The target is the WXG100 protein secretion system (Wss) protein YukD from an unclassified Lachnospiraceae, possibly just one domain of it.

Target sequence: MINVDIYIASMDQNMEFNLDEDTRIRTVLSEIINVMESWLKTSVESDAAGFCLCSKRLEFILNQELTLSESGIKNGDHLILV

Starting nanobody, numbered sequentially along the chain: QVQLVESGGGLVQPGGSLRLSCAASGFTVSTYTMGWFRQDPGKEREFVAALNSFTGDTAYADSVKGRFTISRDNAKNTLYLQMNNPKPEDTAVYYCARVIAISGSYSVSNASYWGQGTQVTVSS

Folding the sequences together gives this model.
């Protein structure tokens, strides 16, 4: 399990997540969307394919088919949702 | 280096008031969900209040509803807990923390980056 900060650019807000590093980026995106829907009490029309998750430290867009570990994401990393 | 430093604790009379502060550094309080927790000696920490920065909503433990108010000052990067009409059972060490994103109820398992705590004692 690792902790990551995810900046939601469209809302200028941060979410901290505790994630299994063997989780695929596509699944991480779905989890972010689920929490957003729960907190806002509304549906988000975009699916995971409509968002990009970027690493601030690594300075590139993460591949949705890779895991957090395969993508080189570490505990305490900052990610950006666009 | 995320740091949280609680202050403002002390001795207070039942029916009085006290304001706790949580000064944050290494992040911007207004863009994270924040919470207050408390702990009696020999017991587990329990949830007191949360401010969901995403929605602006507040949540409170039933035992403090109507008496305690969570707020923040963005200019000072500081979270507050206003404790009105405190009772002897509110005696505890109070902690602020960042809240891990969840779709459920707030709990101690959903908090990170704990401060050192500040003691509040409500005398009888």
């Amino acid at each position: 399990m690792i902790n990551v900060d995810i900046y939601i650019a469209s809302m200028d807000q941060n979410m901290e997540f505790n994630l299994d590093e063997d989780t695929r980026i596509r699944t991480v995106l779905s989890e972010i969307i689920n929490v957003m829907e729960s907190w806002l009490k509304t549906s988000v029309e975009s699916d995971a394919a409509g968002f990009c998750l970027c690493s601030k430290r690594l300075e590139f867009i993460l591949n949705q088919e890779l895991t957090l570990s395969e993508s080189g994401i570490k505990n305490g990393d900052h990610l950006i949702l666009v | 280096q995320v740091q949280l430093v609680e202050s403002g604790g002390g001795l207070v009379q039942p029916g009085g008031s006290l304001r706790l502060s949580c000064a944050a550094s290494g992040f911007t309080v207004s863009t994270y969900t924040m919470g207050w927790f408390r702990q009696d000696p020999g017991k587990e920490r329990e949830f007191v209040a949360a401010l969901n920065s995403f929605t602006g909503d507040t949540a409170y433990a039933d035992s403090v509803k109507g008496r305690f108010t969570i707020s923040r000052d963005n200019a000072k990067n500081t979270l507050y807990l206003q404790m009105n009409n405190p009772k002897p059972e509110d005696t505890a060490v109070y902690y602020c923390a960042r809240v891990i994103a969840i779709s459920g109820s707030y709990s101690v398992s959903n908090a990170s980056y704990w401060g050192q705590g500040t003691q509040v004692t409500v005398s009888s």

Every structure and outcome here is computed, and none rests on a binding measurement.

Round 1 makes two substitutions in the binder, Y32L in CDR1 and F54H in CDR2. Y32 hydrogen-bonds to target D5 and lies against D5 and N14, while F54 nestles among target I8, M11, Q13, M15, W39 and L40. The modelled interface deteriorates, and the starting design remains the incumbent, the best so far. The variant cannot be placed reliably. Leucine lacks tyrosine's hydroxyl and histidine is polar for such a greasy patch, so either could be responsible.

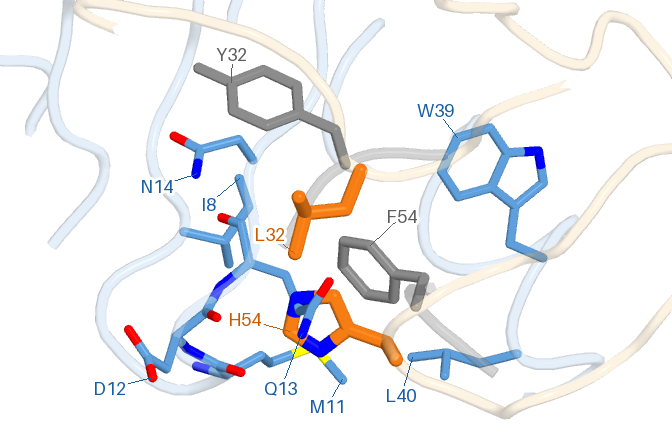
F54H and Y32L laid onto the earlier pose near target M11, N14 and W39, with old side chains gray, new ones orange and target residues blue. Each close-up shows one of several predicted models, with close polar atoms joined by dashes; the discussion ignores those that don't recur across predictions.

Round 2 tries I100T in CDR3, where the isoleucine rests on E16 and F17 of a target strand. The result is a predicted loss, with no dependable pose. Threonine keeps the branched shape but is smaller and more polar, so it probably covers F17 less well.

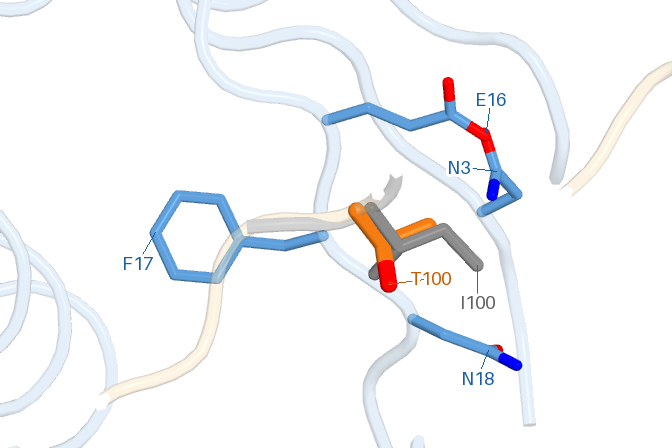
I100T beside target E16 and F17.

In round 3, Y32T removes the binder's ring and hydroxyl from target D5 and N14, and T55F enlarges a CDR2 residue that touches target W39. Together they are expected to hurt. The binding geometry is uncertain: threonine may be too short to reach D5, or phenylalanine too bulky beside W39.

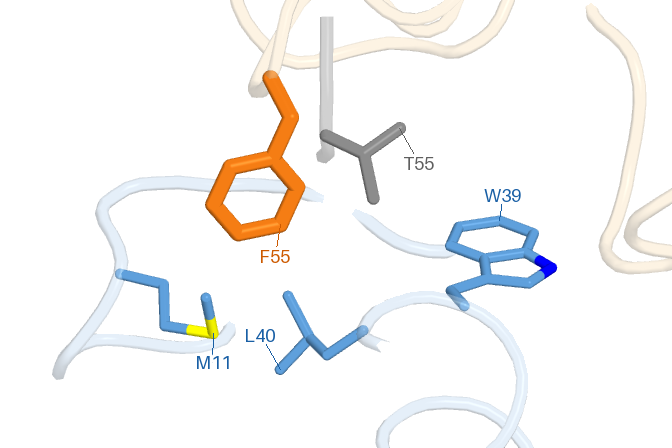
T55F laid onto the earlier pose, with target M11, W39 and L40.

Round 4 takes Y32L alone, again replacing the tyrosine that meets target D5 and N14. The modelled interface deteriorates and no trustworthy pose emerges. This substitution is therefore enough for a predicted loss without F54H. The polar strand surface seems to need more than hydrophobic bulk, most likely the hydrogen bond to D5, the flat ring or both.

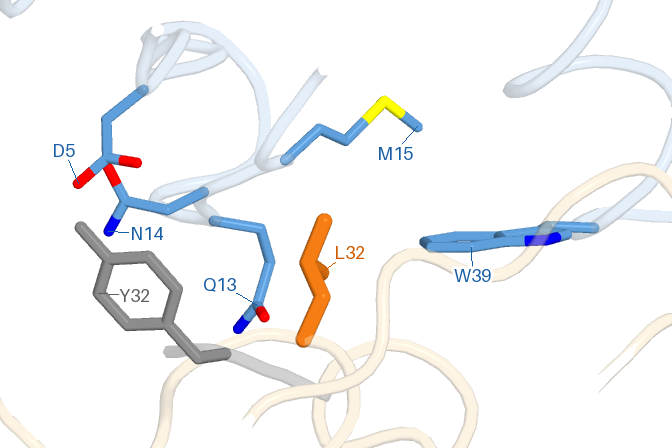
Y32L laid onto the earlier pose, near target D5 and N14.

Round 5 pairs F54Y, in the binder's contact with the target patch around M11 and W39, with Y113K, at a CDR3 residue that leans on target E16. The prediction is essentially unchanged, and the incumbent stays. Tyrosine preserves the ring at 54 and lysine could suit the acidic E16, but the pose is too uncertain to tell whether both are tolerated or one offsets the other.

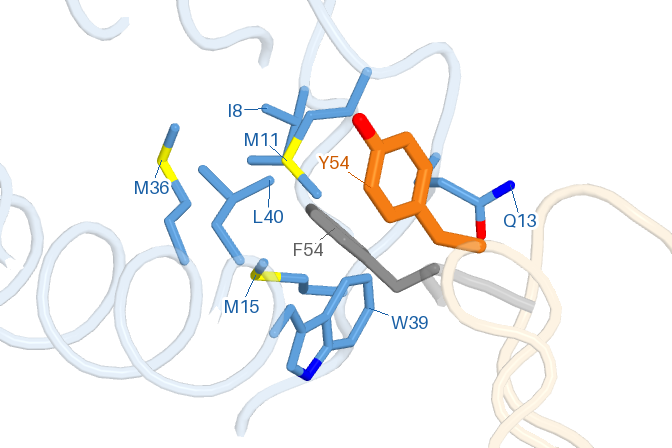
F54Y among target M11, Q13, M15, W39 and L40.

Round 6 tests I100L at the binder position that covers target E16 and F17. This is a predicted gain, and the variant becomes the incumbent. L100 touches the same two residues, so the contacts alone do not explain the difference. Leucine branches one carbon farther from the backbone, which may let it fit the surface better while keeping the hydrophobic character that threonine gave up.

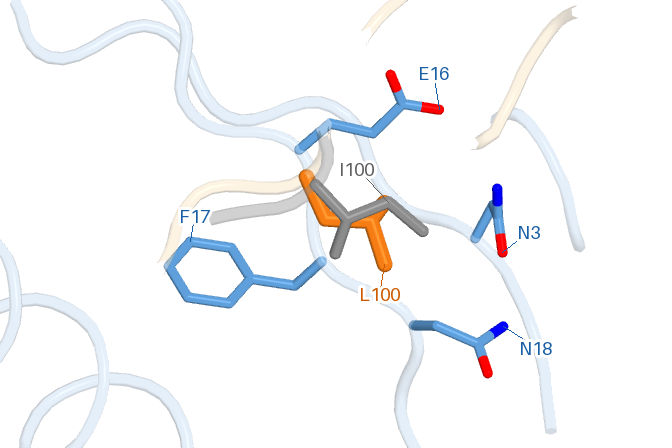
I100L against target E16 and F17.

Round 7 combines F54H with L100I. In the incumbent, F54 contacts target M11, Q13, W39 and L40, and L100 contacts target E16 and F17. A large predicted loss follows, and the pose is unresolved. Returning to isoleucine undoes the previous gain, and a polar histidine among hydrophobic side chains may add to the cost.

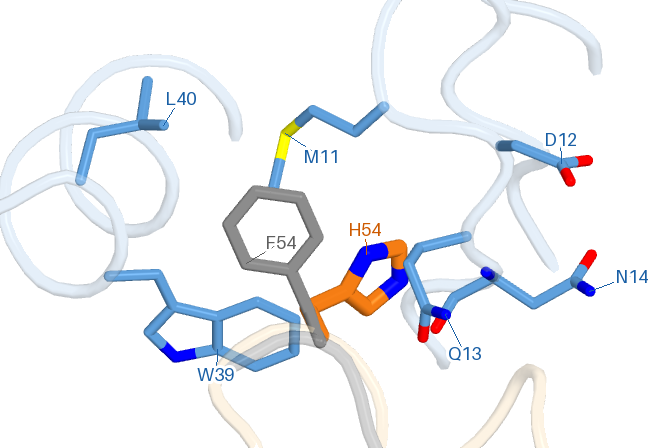
F54H laid onto the earlier pose, facing target M11, Q13, W39 and L40.

Round 8 brings Y32K, at the binder's hydrogen bond to target D5, and T55A, at its contact with target W39. The pair is expected to hurt badly. No convincing placement is found. Lysine could in principle pair with D5, but it lacks the ring that lies on N14, and alanine offers W39 less surface. Their shares cannot be separated.

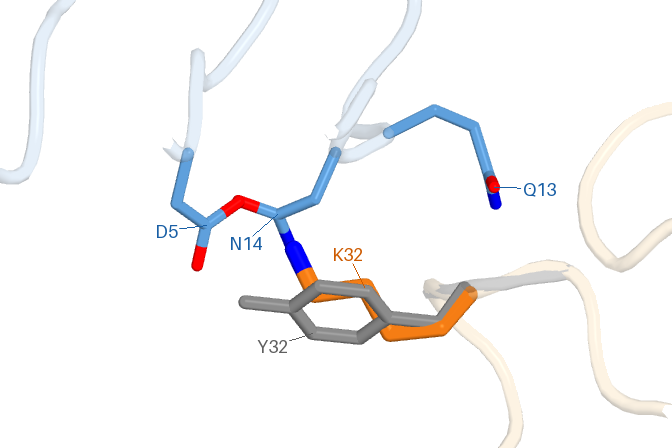
Y32K laid onto the earlier pose, with target D5, Q13 and N14.

In round 9, F54Q and L100E replace the binder residues lying on the target's M11 and W39 patch and on its E16 and F17. The modelled interface deteriorates sharply, leaving no credible pose. Two hydrophobic contacts turn polar at once, and the glutamate would bring a negative charge close to target E16. Both are plausible costs.

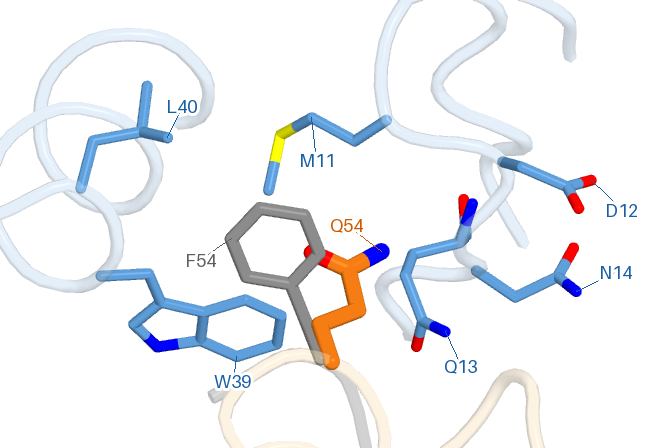
F54Q laid onto the earlier pose, near target M11, W39 and L40.

Round 10 alters neighbouring CDR3 residues with I102N and S103V. I102 hydrogen-bonds through its backbone to target W39, and S103 only grazes target S38. The prediction hardly moves, so neither is kept. N102 now touches target F17 and the bond to W39 is gone, V103 finds no lasting partner, and L100 loses its contact with F17. The loop appears to trade one set of contacts for another of similar worth.

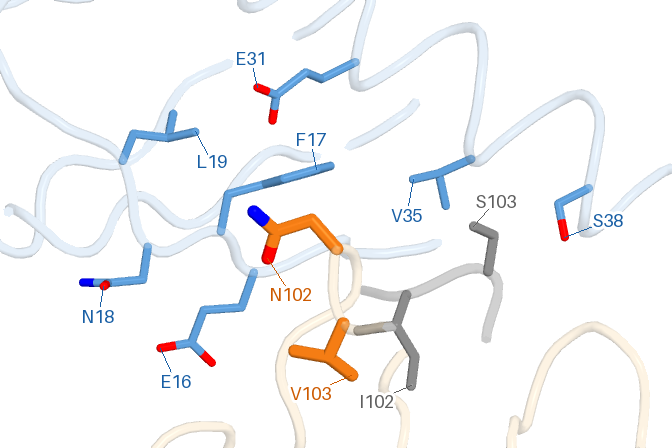
I102N and S103V near target F17, V35 and S38.

Round 11 makes S103G alone, removing the binder side chain that brushes target S38. It brings a large predicted loss and an unreliable pose. So faint a contact does not account for that. Since valine was tolerated here alongside I102N, a reasonable inference is that glycine makes CDR3 too flexible to hold its shape.

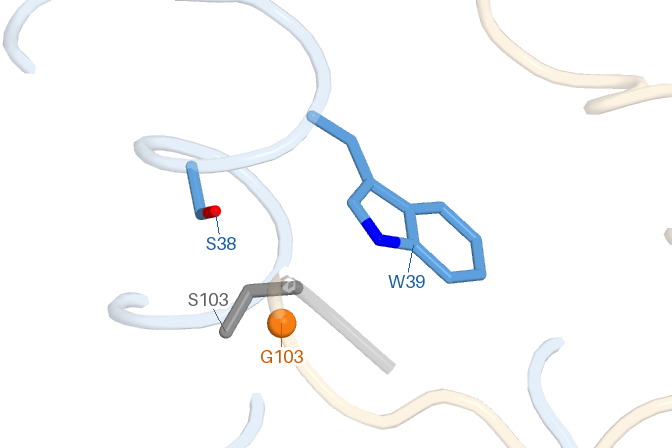
S103G near target S38 and W39.

Round 12 introduces T31K in CDR1 and S105R in CDR3. T31 hydrogen-bonds to target N14, including a bond between the two backbones, while S105 has no persistent target contact. The modelled interface improves greatly, and both substitutions pass into the new incumbent. K31 keeps the backbone pairing with N14, lies along target D12, forms a salt bridge with it and hydrogen-bonds to its backbone. K31's own backbone also bonds to target Q13, and binder Y32 gains a hydrogen bond to N14.

R105 makes no stable contact, which points to the lysine as the likelier cause, though neither is tested alone. Lysine is long enough to reach an acid that threonine left unused, and arginine's positive charge might also help at a distance on this acidic target.

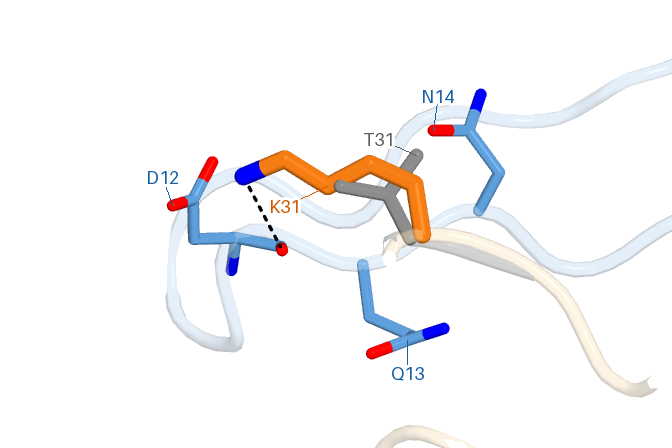
T31K with target D12, Q13 and N14.

Round 13 tries T58A, at a CDR2 position with no regular contact with the target. No real change is predicted, and the incumbent keeps its threonine. A58 is equally uninvolved. A backbone hydrogen bond to target Q13 shifts from binder K31 to S30, apparently an even exchange.

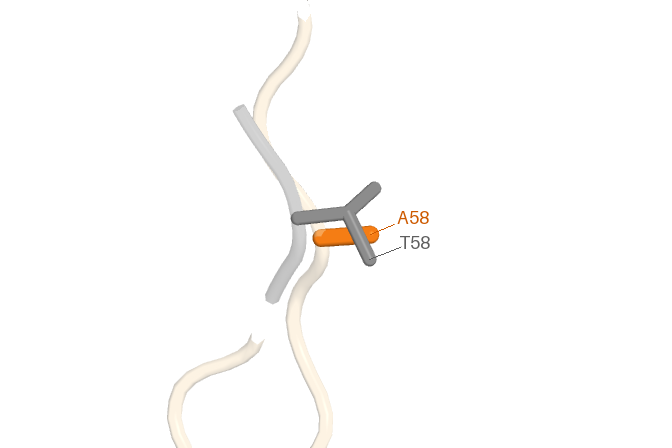
T58A, with no target residue close enough to be drawn.

Round 14 couples I102L, at the binder's backbone bond to target W39, with N110S, at a CDR3 residue that has no consistent target partner. The pair is expected to help and is carried forward in a new incumbent. L102 retains the bond to W39, S110 stays out of contact, and binder S30 adds a backbone hydrogen bond to target Q13. Neither changed side chain gains a contact, so the cause is unclear; the loops may simply settle better.

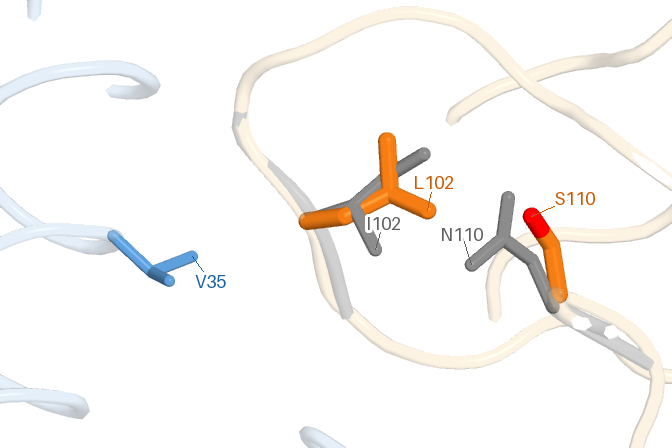
I102L and N110S, with target V35.

Round 15 makes R98Y and A101L in CDR3. R98 forms salt bridges with target D5 and E16. A101 fits against target M15, F17 and W39 while pairing its backbone with that of E16. The predicted loss is severe, and the variant has no well-defined pose. Tyrosine cannot supply the charge that bridges two acids, and leucine may overfill the alanine's space, so there are two candidate causes.

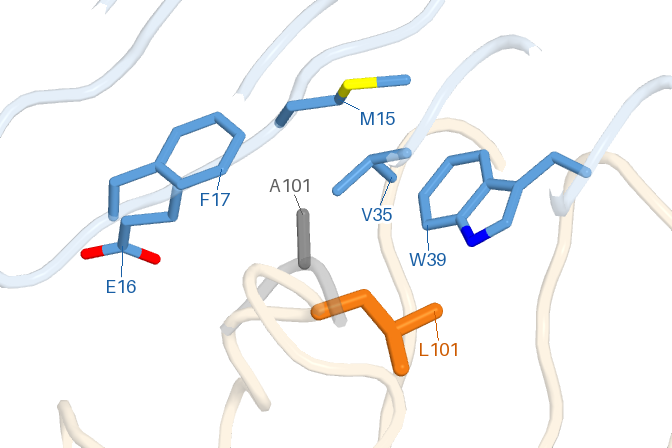
A101L laid onto the earlier pose, among target M15, E16, F17 and W39.

In round 16, L100T changes the binder's contact with target E16 and F17, and L102I changes the residue whose backbone bonds to target W39. The modelled interface deteriorates markedly, and its arrangement becomes uncertain. Threonine at 100 already fared poorly in round 2, and isoleucine at 102 reverses part of round 14. Both branch right next to the backbone, which may suit this stretch of CDR3 less well than leucine does.

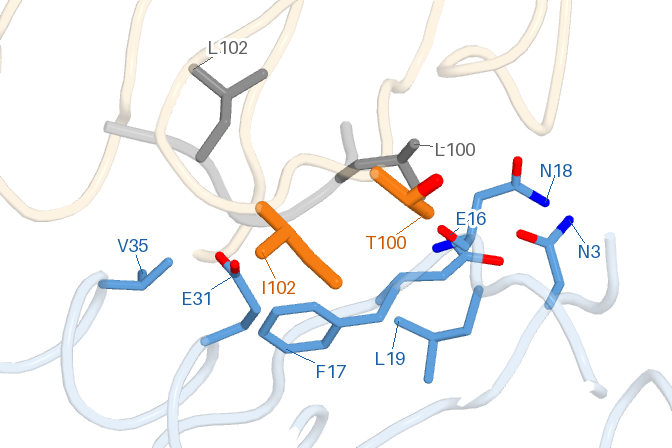
L100T and L102I near target E16, F17 and V35.

Round 17 tests L100F, again over target E16 and F17, with S112E, at a CDR3 serine that hydrogen-bonds to E16. These are expected to hurt considerably. The model settles on no firm pose. Glutamate replaces a hydrogen-bond donor with a charge likely to repel E16, and phenylalanine may be too large at 100, although neither effect is isolated.

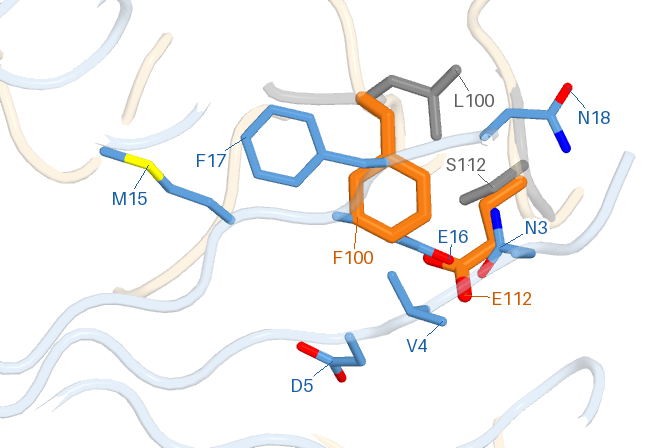
L100F and S112E laid onto the earlier pose, around target D5, E16 and F17.

Round 18 changes CDR2 with N52R and F54Y. N52 rests against target W39, and F54 contacts target M11, Q13, W39 and L40, with a backbone hydrogen bond to Q13. The outcome is a heavy predicted loss, with the pose in doubt. F54Y was part of a neutral pair in round 5, which casts some suspicion on the long, charged arginine beside W39. That was a different incumbent, however, so the tyrosine may also contribute.

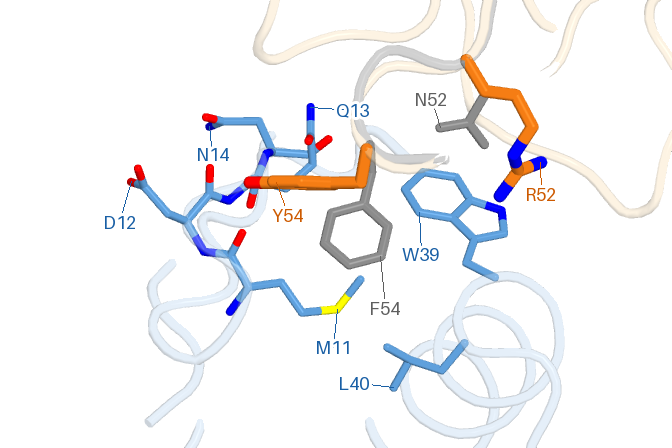
F54Y and N52R laid onto the earlier pose, near target M11, Q13, W39 and L40.

Round 19 tries A101S, at the binder alanine tucked against target M15, F17 and W39 and backbone-paired with E16. The modelled interface deteriorates steeply, and no reliable pose remains. Serine adds only a hydroxyl, but that group probably sits among hydrophobic side chains without a good partner. With round 15, this suggests a site that needs a residue both small and nonpolar.

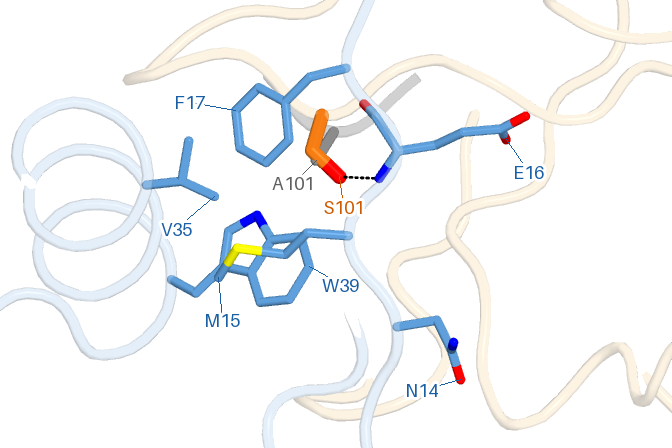
A101S among target M15, E16, F17 and W39.

The best design overall is the incumbent from round 14, carrying T31K, I100L, I102L, S105R and N110S. Its modelled interface is confident and represents a large predicted gain over the start.

Final sequence: QVQLVESGGGLVQPGGSLRLSCAASGFTVSKYTMGWFRQDPGKEREFVAALNSFTGDTAYADSVKGRFTISRDNAKNTLYLQMNNPKPEDTAVYYCARVLALSGRYSVSSASYWGQGTQVTVSS

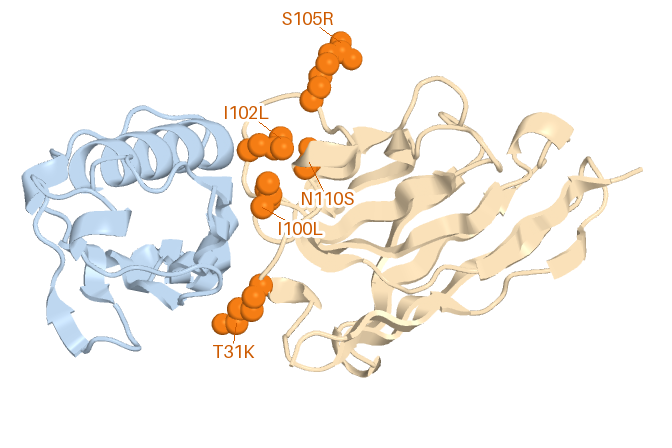
The whole final complex, with the target pale blue, the binder pale orange and side chains that differ from the start as orange spheres.

Against this target, the predictions favor a binder that pairs its backbone with the strand at N14 and E16, here through binder residues 31 and 101, and meets the nearby acids with positive charges or hydrogen-bond donors. In the best design, binder K31 serves target D12, R98 bridges target D5 and E16, Y32 bonds to target D5 and N14, and S112 bonds to target E16.

On the hydrophobic surface, they favor a close fit: alanine at binder 101 against target M15, F17 and W39, and leucine at 100 over target E16 and F17. The best design also keeps phenylalanine at 54 against target M11, W39 and L40, compact residues at 52 and 55 beside W39, and leucine at 102 with its backbone bonded to W39.

The clearest things to avoid, each a predicted loss on its own, are leucine at binder 32, threonine at 100, serine at 101 and glycine at 103. Evidence from paired substitutions also argues, less firmly, against histidine or glutamine at 54, added bulk at 52, 55, 100 or 101, removing the charge at 98, and placing acidic side chains near target E16.